# Designing a minibinder for a TetR/AcrR family transcriptional regulator from Actinomycetes

Target sequence: MARLTRVESQARTRELLIATARQLFLRDGYHATSLEKVAEAAGFSKGAVYSNFGTKDELCQTVIEAVRAEQVQAIMDAFLGDGSDEDRLAVFESWAERTIGDPGWTLLEAEFAIHAARRDPELRGKVATGGRGWVGALRFLLEEEARRRDLTLPLPAEELADALLSLGVGLGLRRAVDPALSPHALTDMIRLLLDLAPRGDRGDQGDRRPPVRPPARPRRDR

Starting binder: DAKKELEELLREAFEVVRDPSLSPEEKLKEAEKLFKKFIELYKKFKKKKKKGGSGDDDDLEAFFMYVPQIMRALMKKVLRRAARERRRR

Here is the predicted structure of the unmutated complex.
């Protein structure tokens, strides 16, 4: 095997540490995983881990962002697939059904969020920033799909993306405990959204009736 | 600024990939130009952030990390279509 340069060796070490940490975090959870365990499983010293990642929190956040990047890739593969809009939607739905409630990912994401929320305002801020970046990516993709279909989204794209993500997270947590639960609430909501969204020609309002959807929140009940 | 430029660049990339008037070779050339623009935009953003990052800069950096996956998927679509068209000829 060809020898690596110093820079390539350092990048390779970092990649191996992230991959190992990902395995352990997804398998054992945030609290049960230590930097020492990661170093041992990866075959590196504790010093190598500390020189690459200052804290377990930094490493865990890196793992979470790497998993989210893979999810973007899967979403893009569905968006850009061959066939009709229905064929592409079916690919996306199949991916979502396999992914929502994956206990490793679902429990890790929830555990780290709880840890951040309870422990440390600085960590909480970093996790929130990461979440906003994630919603931003999903919002952009939602807007682009709506543009491609010549649809006007019935709510602001960021609100829809945030709501769909929240639904997926909540459904995932429930399915991680009870795998018999149907994943269809998310995909049914997406289909409802597509059915309610006006076409470009109709989106300039041909027939202005009260919206079919109920008012967002009953104001009188508050 | 950087967010608006990034999103505009990404939208251009989608338009290029979907443009039926462009040959696969033309799509690849345009996509390569857009990827180079992304690299330059990211470098400029990172330099500016080092000088005085803010919360908005942190949010944007978090968004930037997904762009390579988006661009890679777009390029992959063009390459698959080009390969299919060569087989049919």
């Amino acid at each position: 095997m060809a020898r690596l340069t110093r820079v390539e060796s350092q990048a390779r070490t970092r990649e191996l540490l992230i991959a190992t940490a990902r395995q352990l975090f997804l398998r054992d959870g945030y609290h049960a995983t230590s930097l020492e365990k990661v170093a041992e499983a990866a075959g590196f010293s504790k010093g190598a881990v500390y020189s690459n990642f200052g804290t377990k929190d930094e490493l865990c956040q890196t793992v979470i962002e790497a998993v989210r990047a893979e999810q973007v890739q899967a979403i893009m593969d569905a968006f850009l697939g061959d066939g009709s809009d229905e064929d592409r939607l079916a690919v996306f739905e199949s991916w979502a059904e396999r992914t929502i409630g994956d206990p490793g990912w679902t429990l890790l994401e929830a555990e780290f969020a709880i840890h951040a929320a309870r422990r440390d305002p600085e960590l909480r801020g970093k996790v929130a920033t990461g979440g906003r970046g994630w919603v931003g990516a999903l919002r952009f993709l939602l807007e682009e799909e709506a543009r491609r279909r010549d649809l006007t989204l019935p709510l602001p794209a960021e609100e829809l993306a945030d709501a769909l993500l929240s639904l997926g997270v909540g459904l995932g947590l429930r399915r991680a405990v009870d795998p018999a639960l149907s994943p269809h609430a998310l995909t049914d909501m997406i289909r409802l959204l597509l059915d309610l969204a006006p076409r470009g020609d109709r989106g300039d309002q041909g027939d202005r009736r009260p919206p079919v959807r109920p008012p967002a929140r009953p104001r009188r009940d508050r | 600024d950087a967010k608006k430029e990034l999103e505009e660049l990404l939208r251009e990339a989608f338009e290029v990939v979907r443009d039926p008037s462009l040959s696969p070779e033309e799509k690849l050339k345009e996509a390569e130009k857009l990827f180079k623009k992304f690299i330059e935009l990211y470098k400029k953003f990172k330099k500016k952030k080092k000088k005085g990052g803010s919360g908005d800069d942190d949010d944007l950096e978090a968004f930037f990390m997904y762009v390579p996956q988006i661009m890679r998927a777009l390029m992959k679509k063009v390459l698959r279509r080009a390969a299919r068209e060569r087989r049919r000829r």

All structures and binding outcomes here are predictions drawn from modelled interfaces, not measurements.

## Design 1: tyrosine in place of Phe63, histidine in place of Lys77

The binder's Phe63 rests on target Gly136, Ala137 and Phe140, while its Lys77 contacts target Leu80 and Asp82. What do these substitutions do?

Prediction: The modelled interface improves, and this becomes the parent for further designs. Tyr63 only grazes target Arg139, and His77 stays against Leu80 without the Asp82 salt bridge. These reduced contacts do not explain the gain.

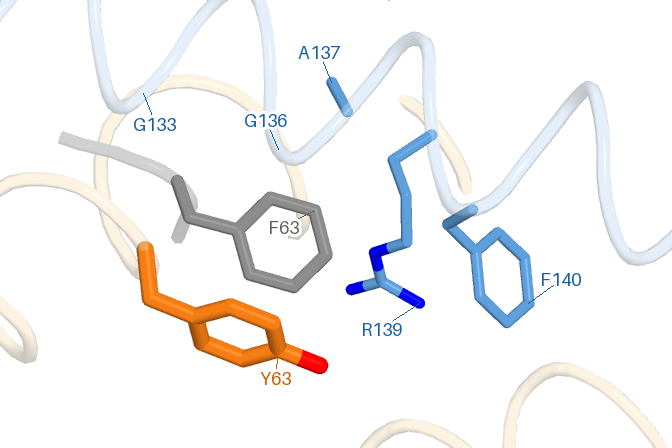
Tyrosine in place of Phe63 near target Gly136, Ala137, Arg139 and Phe140, with the old side chain gray, the new one orange and target residues blue. In every panel, a dashed line is a polar contact in that particular model; the description keeps to bonds found in a majority of the models.

## Design 2: phenylalanine in place of Met65, tyrosine in place of Leu74

Met65 touches target Glu65, Thr129 and Gly130, and Leu74 lies against target Met76 and Leu80. How do two aromatic rings fare?

Prediction: Computed binding goes down sharply, so the parent stays. Phe65 keeps only Glu65, and Tyr74 just brushes Leu80. Lost packing may contribute, but neither substitution can be singled out.

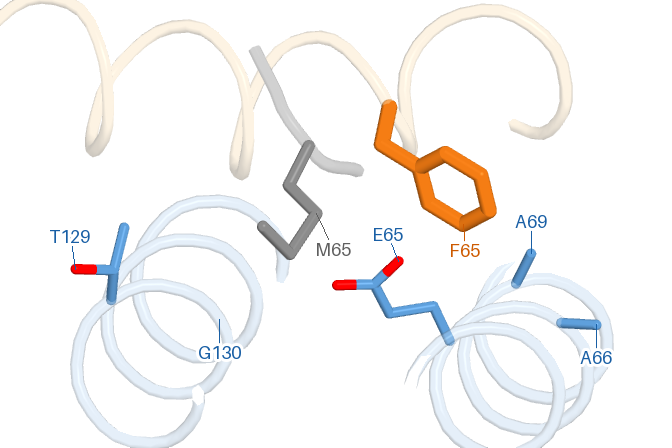
Phenylalanine in place of Met65, with target Glu65, Thr129 and Gly130.

## Design 3: tryptophan in place of Glu7, lysine in place of Arg11

Glu7 forms a salt bridge with target Arg139, Arg11 forms one with target Glu143, and both touch target Phe140. What follows from replacing them?

Prediction: The modelled interaction gets much weaker. Trp7 lies on target Gly136 and Phe140, while Lys11 is left near the like-charged target Arg147. The ring's packing probably cannot repay two lost salt bridges.

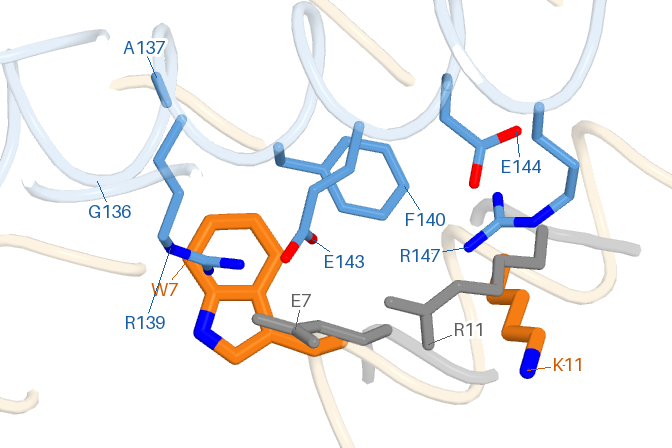
Tryptophan in place of Glu7 and lysine in place of Arg11, with target Arg139, Phe140, Glu143 and Arg147.

## Design 4: arginine in place of Glu7, phenylalanine in place of Ile70

Glu7 pairs with target Arg139, and Ile70 sits among target Met76, Phe140 and Leu141. How does the complex respond?

Prediction: This design is far less likely to bind, by the model, which finds no reliable placement for it. Repulsion from Arg139 and crowding at position 70 are plausible causes, but there are no dependable contacts to check.

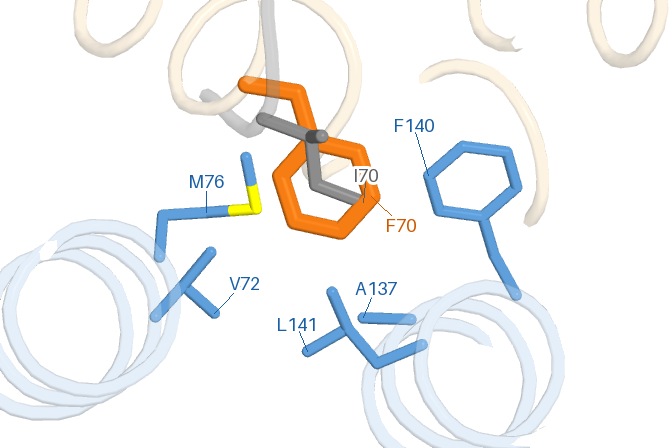
Phenylalanine in place of Ile70, with target Met76, Phe140 and Leu141.

## Design 5: threonine in place of Glu7, phenylalanine in place of Ala73

Glu7 reaches target Arg139 and Phe140, and Ala73 touches target Met76. What happens when one side chain shrinks and the other grows?

Prediction: The pair is computed to be strongly unfavorable. Phe73 spreads over target Ala69, Val72, Gln73 and Met76, but Thr7 hardly reaches Phe140. Both Glu7's salt bridge and binder Arg11's bridge to target Glu143 disappear, which may outweigh the added packing.

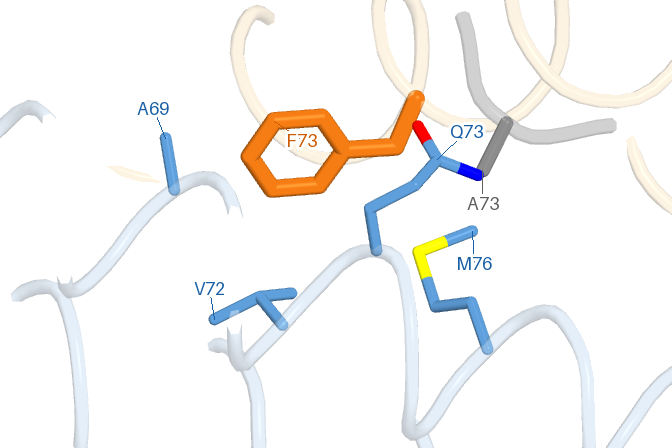
Phenylalanine in place of Ala73, with target Ala69, Val72, Gln73 and Met76.

## Design 6: phenylalanine in place of Leu10, glutamate in place of Arg18

Leu10 leans on target Phe140, and Arg18 on target Arg148 despite their matching charges. What comes of a ring and a charge reversal?

Prediction: The modelled interface deteriorates badly. Glu18 pairs with target Arg147 but sits near the negative target Glu144. Phe10 still touches Phe140, while binder Arg11 loses that contact. Repulsion or crowding could be responsible.

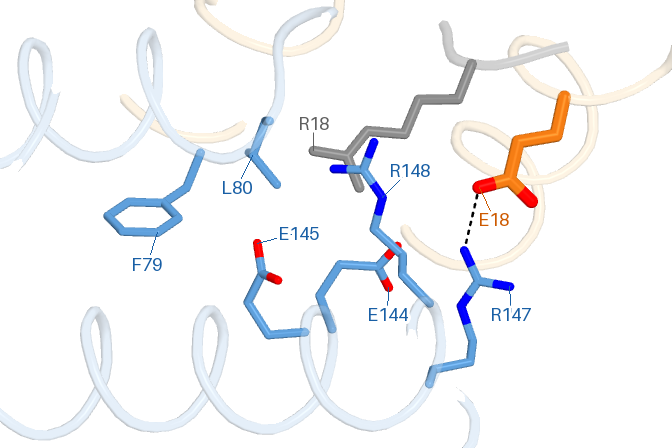
Glutamate in place of Arg18, with target Glu144, Arg147 and Arg148.

## Design 7: phenylalanine in place of Met65, glycine in place of Ala73

Met65 spans target Glu65, Thr129 and Gly130, and Ala73 meets target Met76. How does this pairing fare?

Prediction: Computed binding goes up, making this the new parent. Phe65 again touches only Glu65, and Gly73 skims target Gln73, Met76 and Leu80. Binder Asp59 and Tyr63 gain packing against target Arg132 and Gly133, respectively. Glycine may let the helix settle differently, though its effect is not isolated. Phe65 is evidently acceptable in this setting.

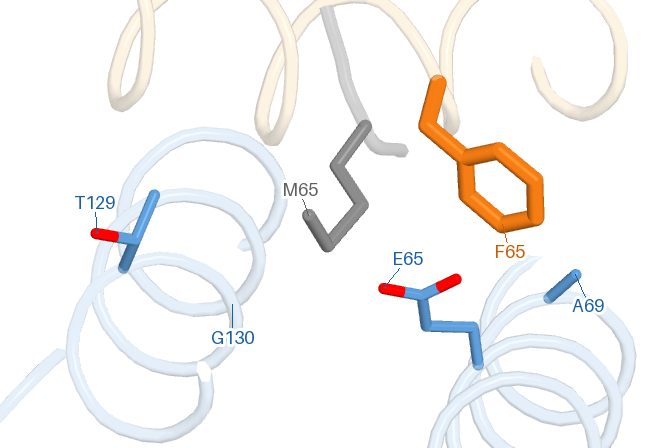
Phenylalanine in place of Met65, with target Glu65, Ala69, Thr129 and Gly130.

## Design 8: valine in place of Phe14, serine in place of Asp58

Phe14 nestles against target Met76, Phe140 and Glu144, whereas Asp58 scarcely meets target Thr129. What do smaller side chains do?

Prediction: The modelled interaction gets far weaker, and the parent stands. Val14 touches target Phe79 and Phe140 but loses Met76 and Glu144, and binder Arg18 loses its salt bridge to Glu144. Ser58 remains peripheral, so the missing ring is the likelier cause.

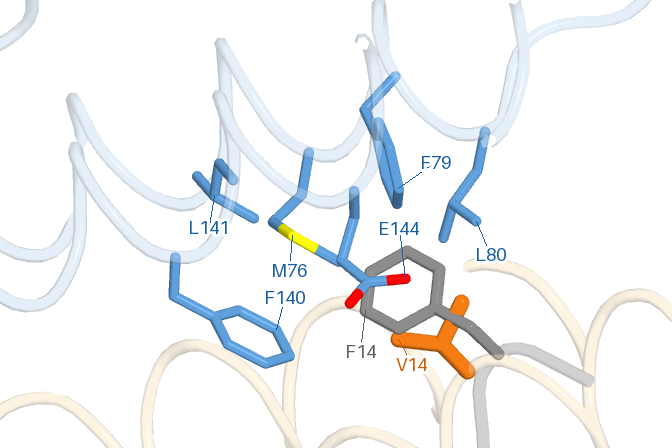
Valine in place of Phe14, with target Met76, Phe79, Phe140 and Glu144.

## Design 9: aspartate in place of Glu15, glutamine in place of Gly55, glycine in place of Pro68

None of the three original residues holds a lasting contact with the target. Does changing them matter?

Prediction: The trio is computed to be favorable and is carried forward in the new parent. Asp15 forms a salt bridge with target Arg147, and Gln55 hydrogen-bonds to target Thr129. Gly68 makes no lasting contact, though removing proline may relax its helix. Binder Tyr63 gains a hydrogen bond to target Arg139, and binder Val67 meets target Ala137. The added polar contacts plausibly help, but the credit cannot be divided.

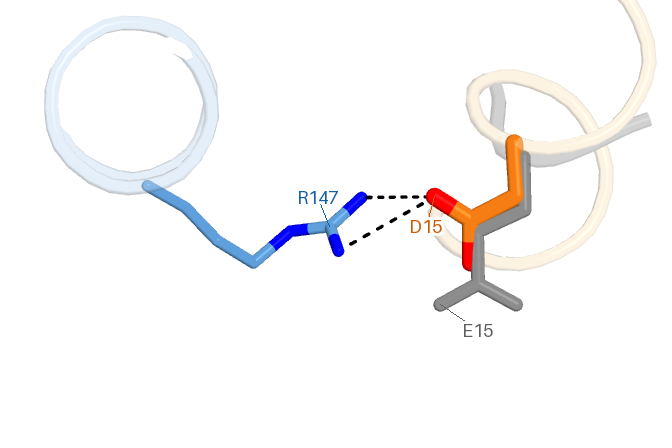
Aspartate in place of Glu15, with target Arg147.

## Design 10: lysine in place of Asp58, glutamate in place of Gln69

Asp58 grazes target Thr129. Gln69 rests on target Ala69 and Val72, with a backbone hydrogen bond to target Gln73. What do the altered charges bring?

Prediction: Computed binding is essentially unchanged, and the parent is retained. Glu69 keeps those contacts and adds another hydrogen bond to Gln73. Lys58 stays marginal, which probably explains why its charge is tolerated.

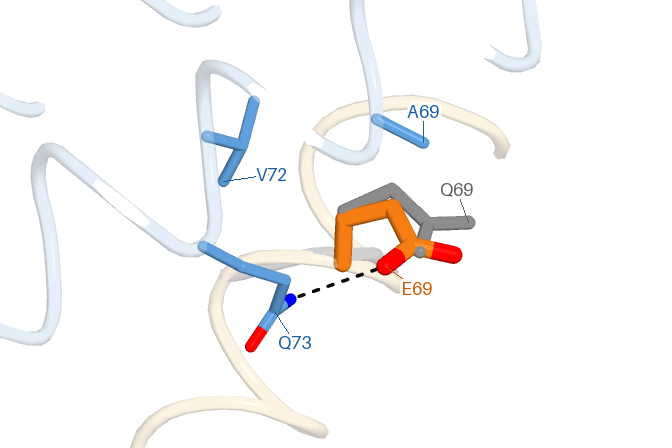
Glutamate in place of Gln69, with target Ala69, Val72 and Gln73.

## Design 11: glutamine in place of Glu7, aspartate in place of Gly73

Glu7 pairs with target Arg139, and Gly73 lies lightly against target Gln73, Met76 and Leu80. What if one acid is removed and another added?

Prediction: The design is less likely to bind, by the model. Gln7 keeps target Phe140 but loses the salt bridge. Asp73 presses on Gln73 and Met76, and binder Lys76 loses its bridge to target Asp77. Missing charge pairs and an acid beside nonpolar Met76 may both be costly.

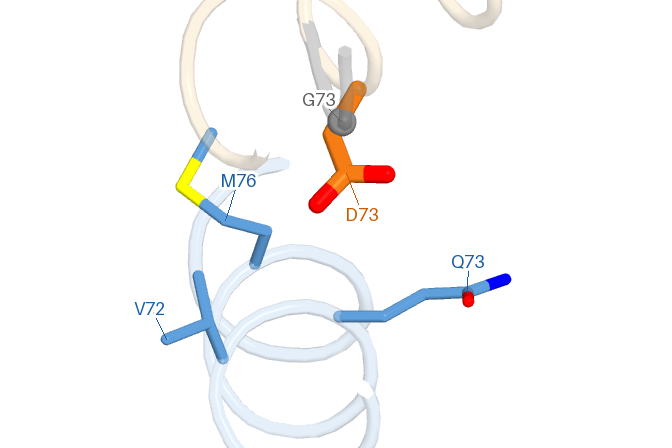
Aspartate in place of Gly73, with target Val72, Gln73 and Met76.

## Design 12: lysine in place of Asp58, tyrosine in place of Leu74

Asp58 sits at the fringe by target Thr129, and Leu74 covers target Met76 and Leu80. How does the current parent take these substitutions?

Prediction: The modelled interface holds about steady, and neither is kept. Lys58 and Tyr74 only brush those same partners. Binder Gly73 gains a backbone hydrogen bond to target Gln73, perhaps offsetting lost packing. Tyr74 is therefore not always harmful, despite Design 2.

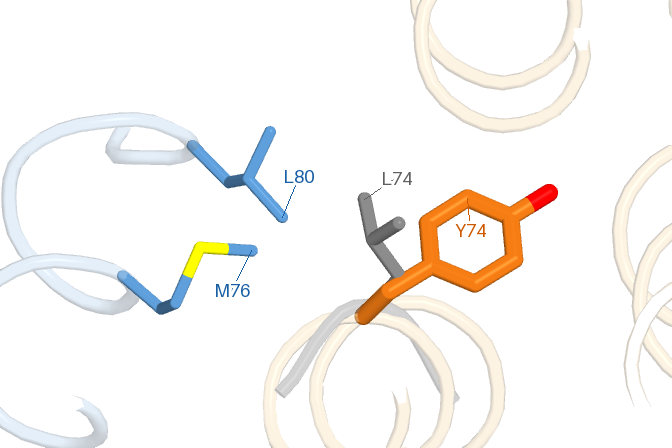
Tyrosine in place of Leu74, with target Met76 and Leu80.

## Design 13: aspartate in place of Ile39, glutamate in place of Gln69, lysine in place of Arg81

Ile39 and Arg81 have no stable target partners, while Gln69 meets target Ala69, Val72 and Gln73. What is the combined effect?

Prediction: The set is computed to be roughly neutral, so the parent remains. Asp39 makes no stable contact, Glu69 adds its hydrogen bond to Gln73, and Lys81 pairs with target Asp82. Such bonds may gain little if water competes for them.

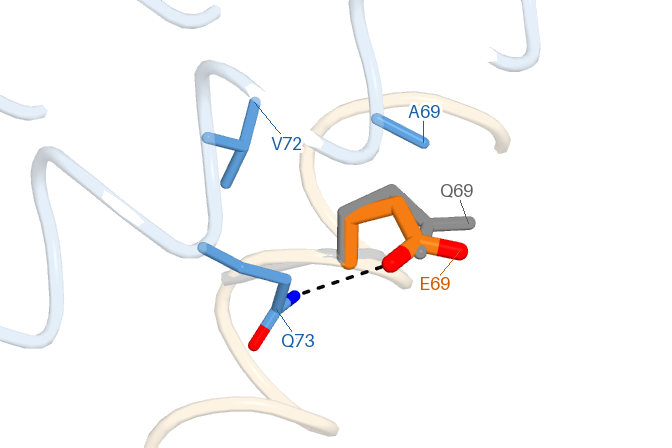
Glutamate in place of Gln69, beside target Ala69, Val72 and Gln73.

## Design 14: glutamate in place of Lys3, tyrosine in place of Leu74

Lys3 lies near the like-charged target Arg139, and Leu74 contacts target Met76 and Leu80. Where does this pair lead?

Prediction: The modelled interaction stays about as strong, leaving the parent in place. Glu3 forms a salt bridge with Arg139, but binder Tyr63 loses its hydrogen bond there, possibly an even trade. Tyr74 again makes only glancing contact.

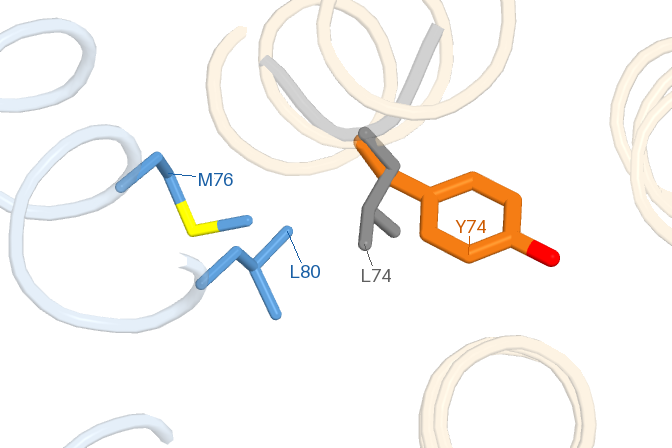
Tyrosine in place of Leu74, beside target Met76 and Leu80.

## Design 15: glycine in place of Ser21, glutamate in place of Gln69

Ser21 sits in a loop with no persistent target contact, and Gln69 touches target Ala69, Val72 and Gln73. What do these substitutions yield?

Prediction: Computed binding stays about level. Gly21 finds no partner, and Glu69 repeats its extra hydrogen bond to Gln73. Position 69 appears to accept amide or acid, probably because both preserve the same packing.

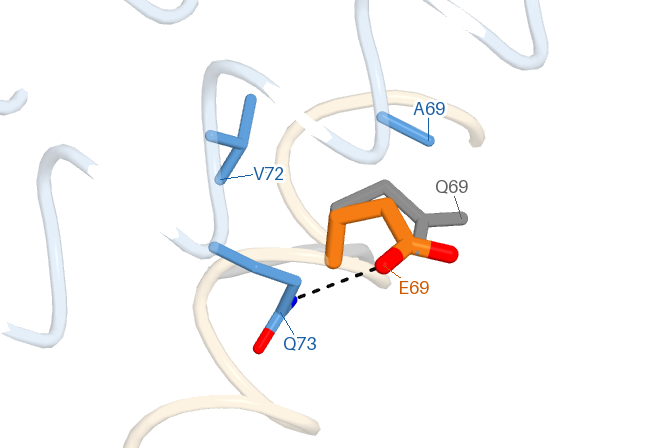
Glutamate in place of Gln69, near target Ala69, Val72 and Gln73.

## What this target wants from a binder

Design 9 is the best overall, with a confidently modelled interface and much stronger predicted binding than the start. It carries Asp15, Gln55, Tyr63, Phe65, Gly68, Gly73 and His77.

Final binder: DAKKELEELLREAFDVVRDPSLSPEEKLKEAEKLFKKFIELYKKFKKKKKKGGSQDDDDLEAYFFYVGQIMRGLMKHVLRRAARERRRR

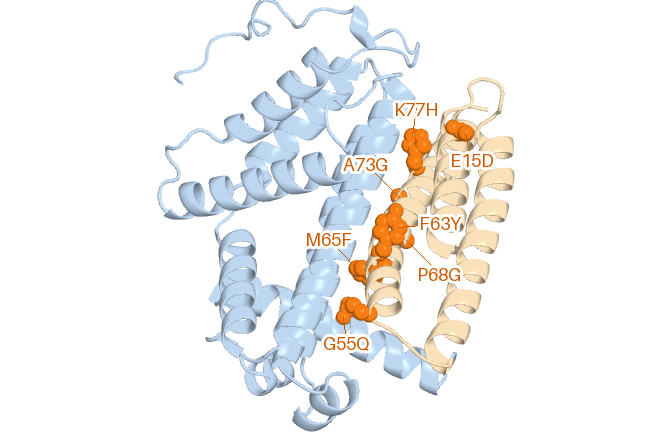
The final complex, with the target pale blue, the binder pale orange and side chains that differ from the start as orange spheres.

The predictions favor nonpolar packing on target Met76, Phe140 and Leu141, supplied by the binder's aliphatic Leu10 and Ile70 and aromatic Phe14. Binder Tyr63 covers target Gly136 and Ala137, while Tyr66, never varied, lies on target Arg68, Gly133 and Trp134.

Around this core, they favor complementary polar groups. The binder's acidic Glu7, Asp15 and Asp59 meet target Arg139, Arg147 and Arg132, respectively. Its basic Arg11 and Arg18 meet target Glu143 and Glu144, and its Gln55 hydrogen-bonds to target Thr129. Glycine is the preferred residue at binder position 73, while positions 3, 58, 69 and 74 show some latitude in the final parent.

The predictions argue against replacing binder Glu7, shrinking Phe14, reversing Arg18's charge, enlarging Leu10 or Ile70, and putting a ring or acid at position 73. Each was tried alongside another substitution, so these cautions are inferences. Extra contacts alone do not ensure better computed binding.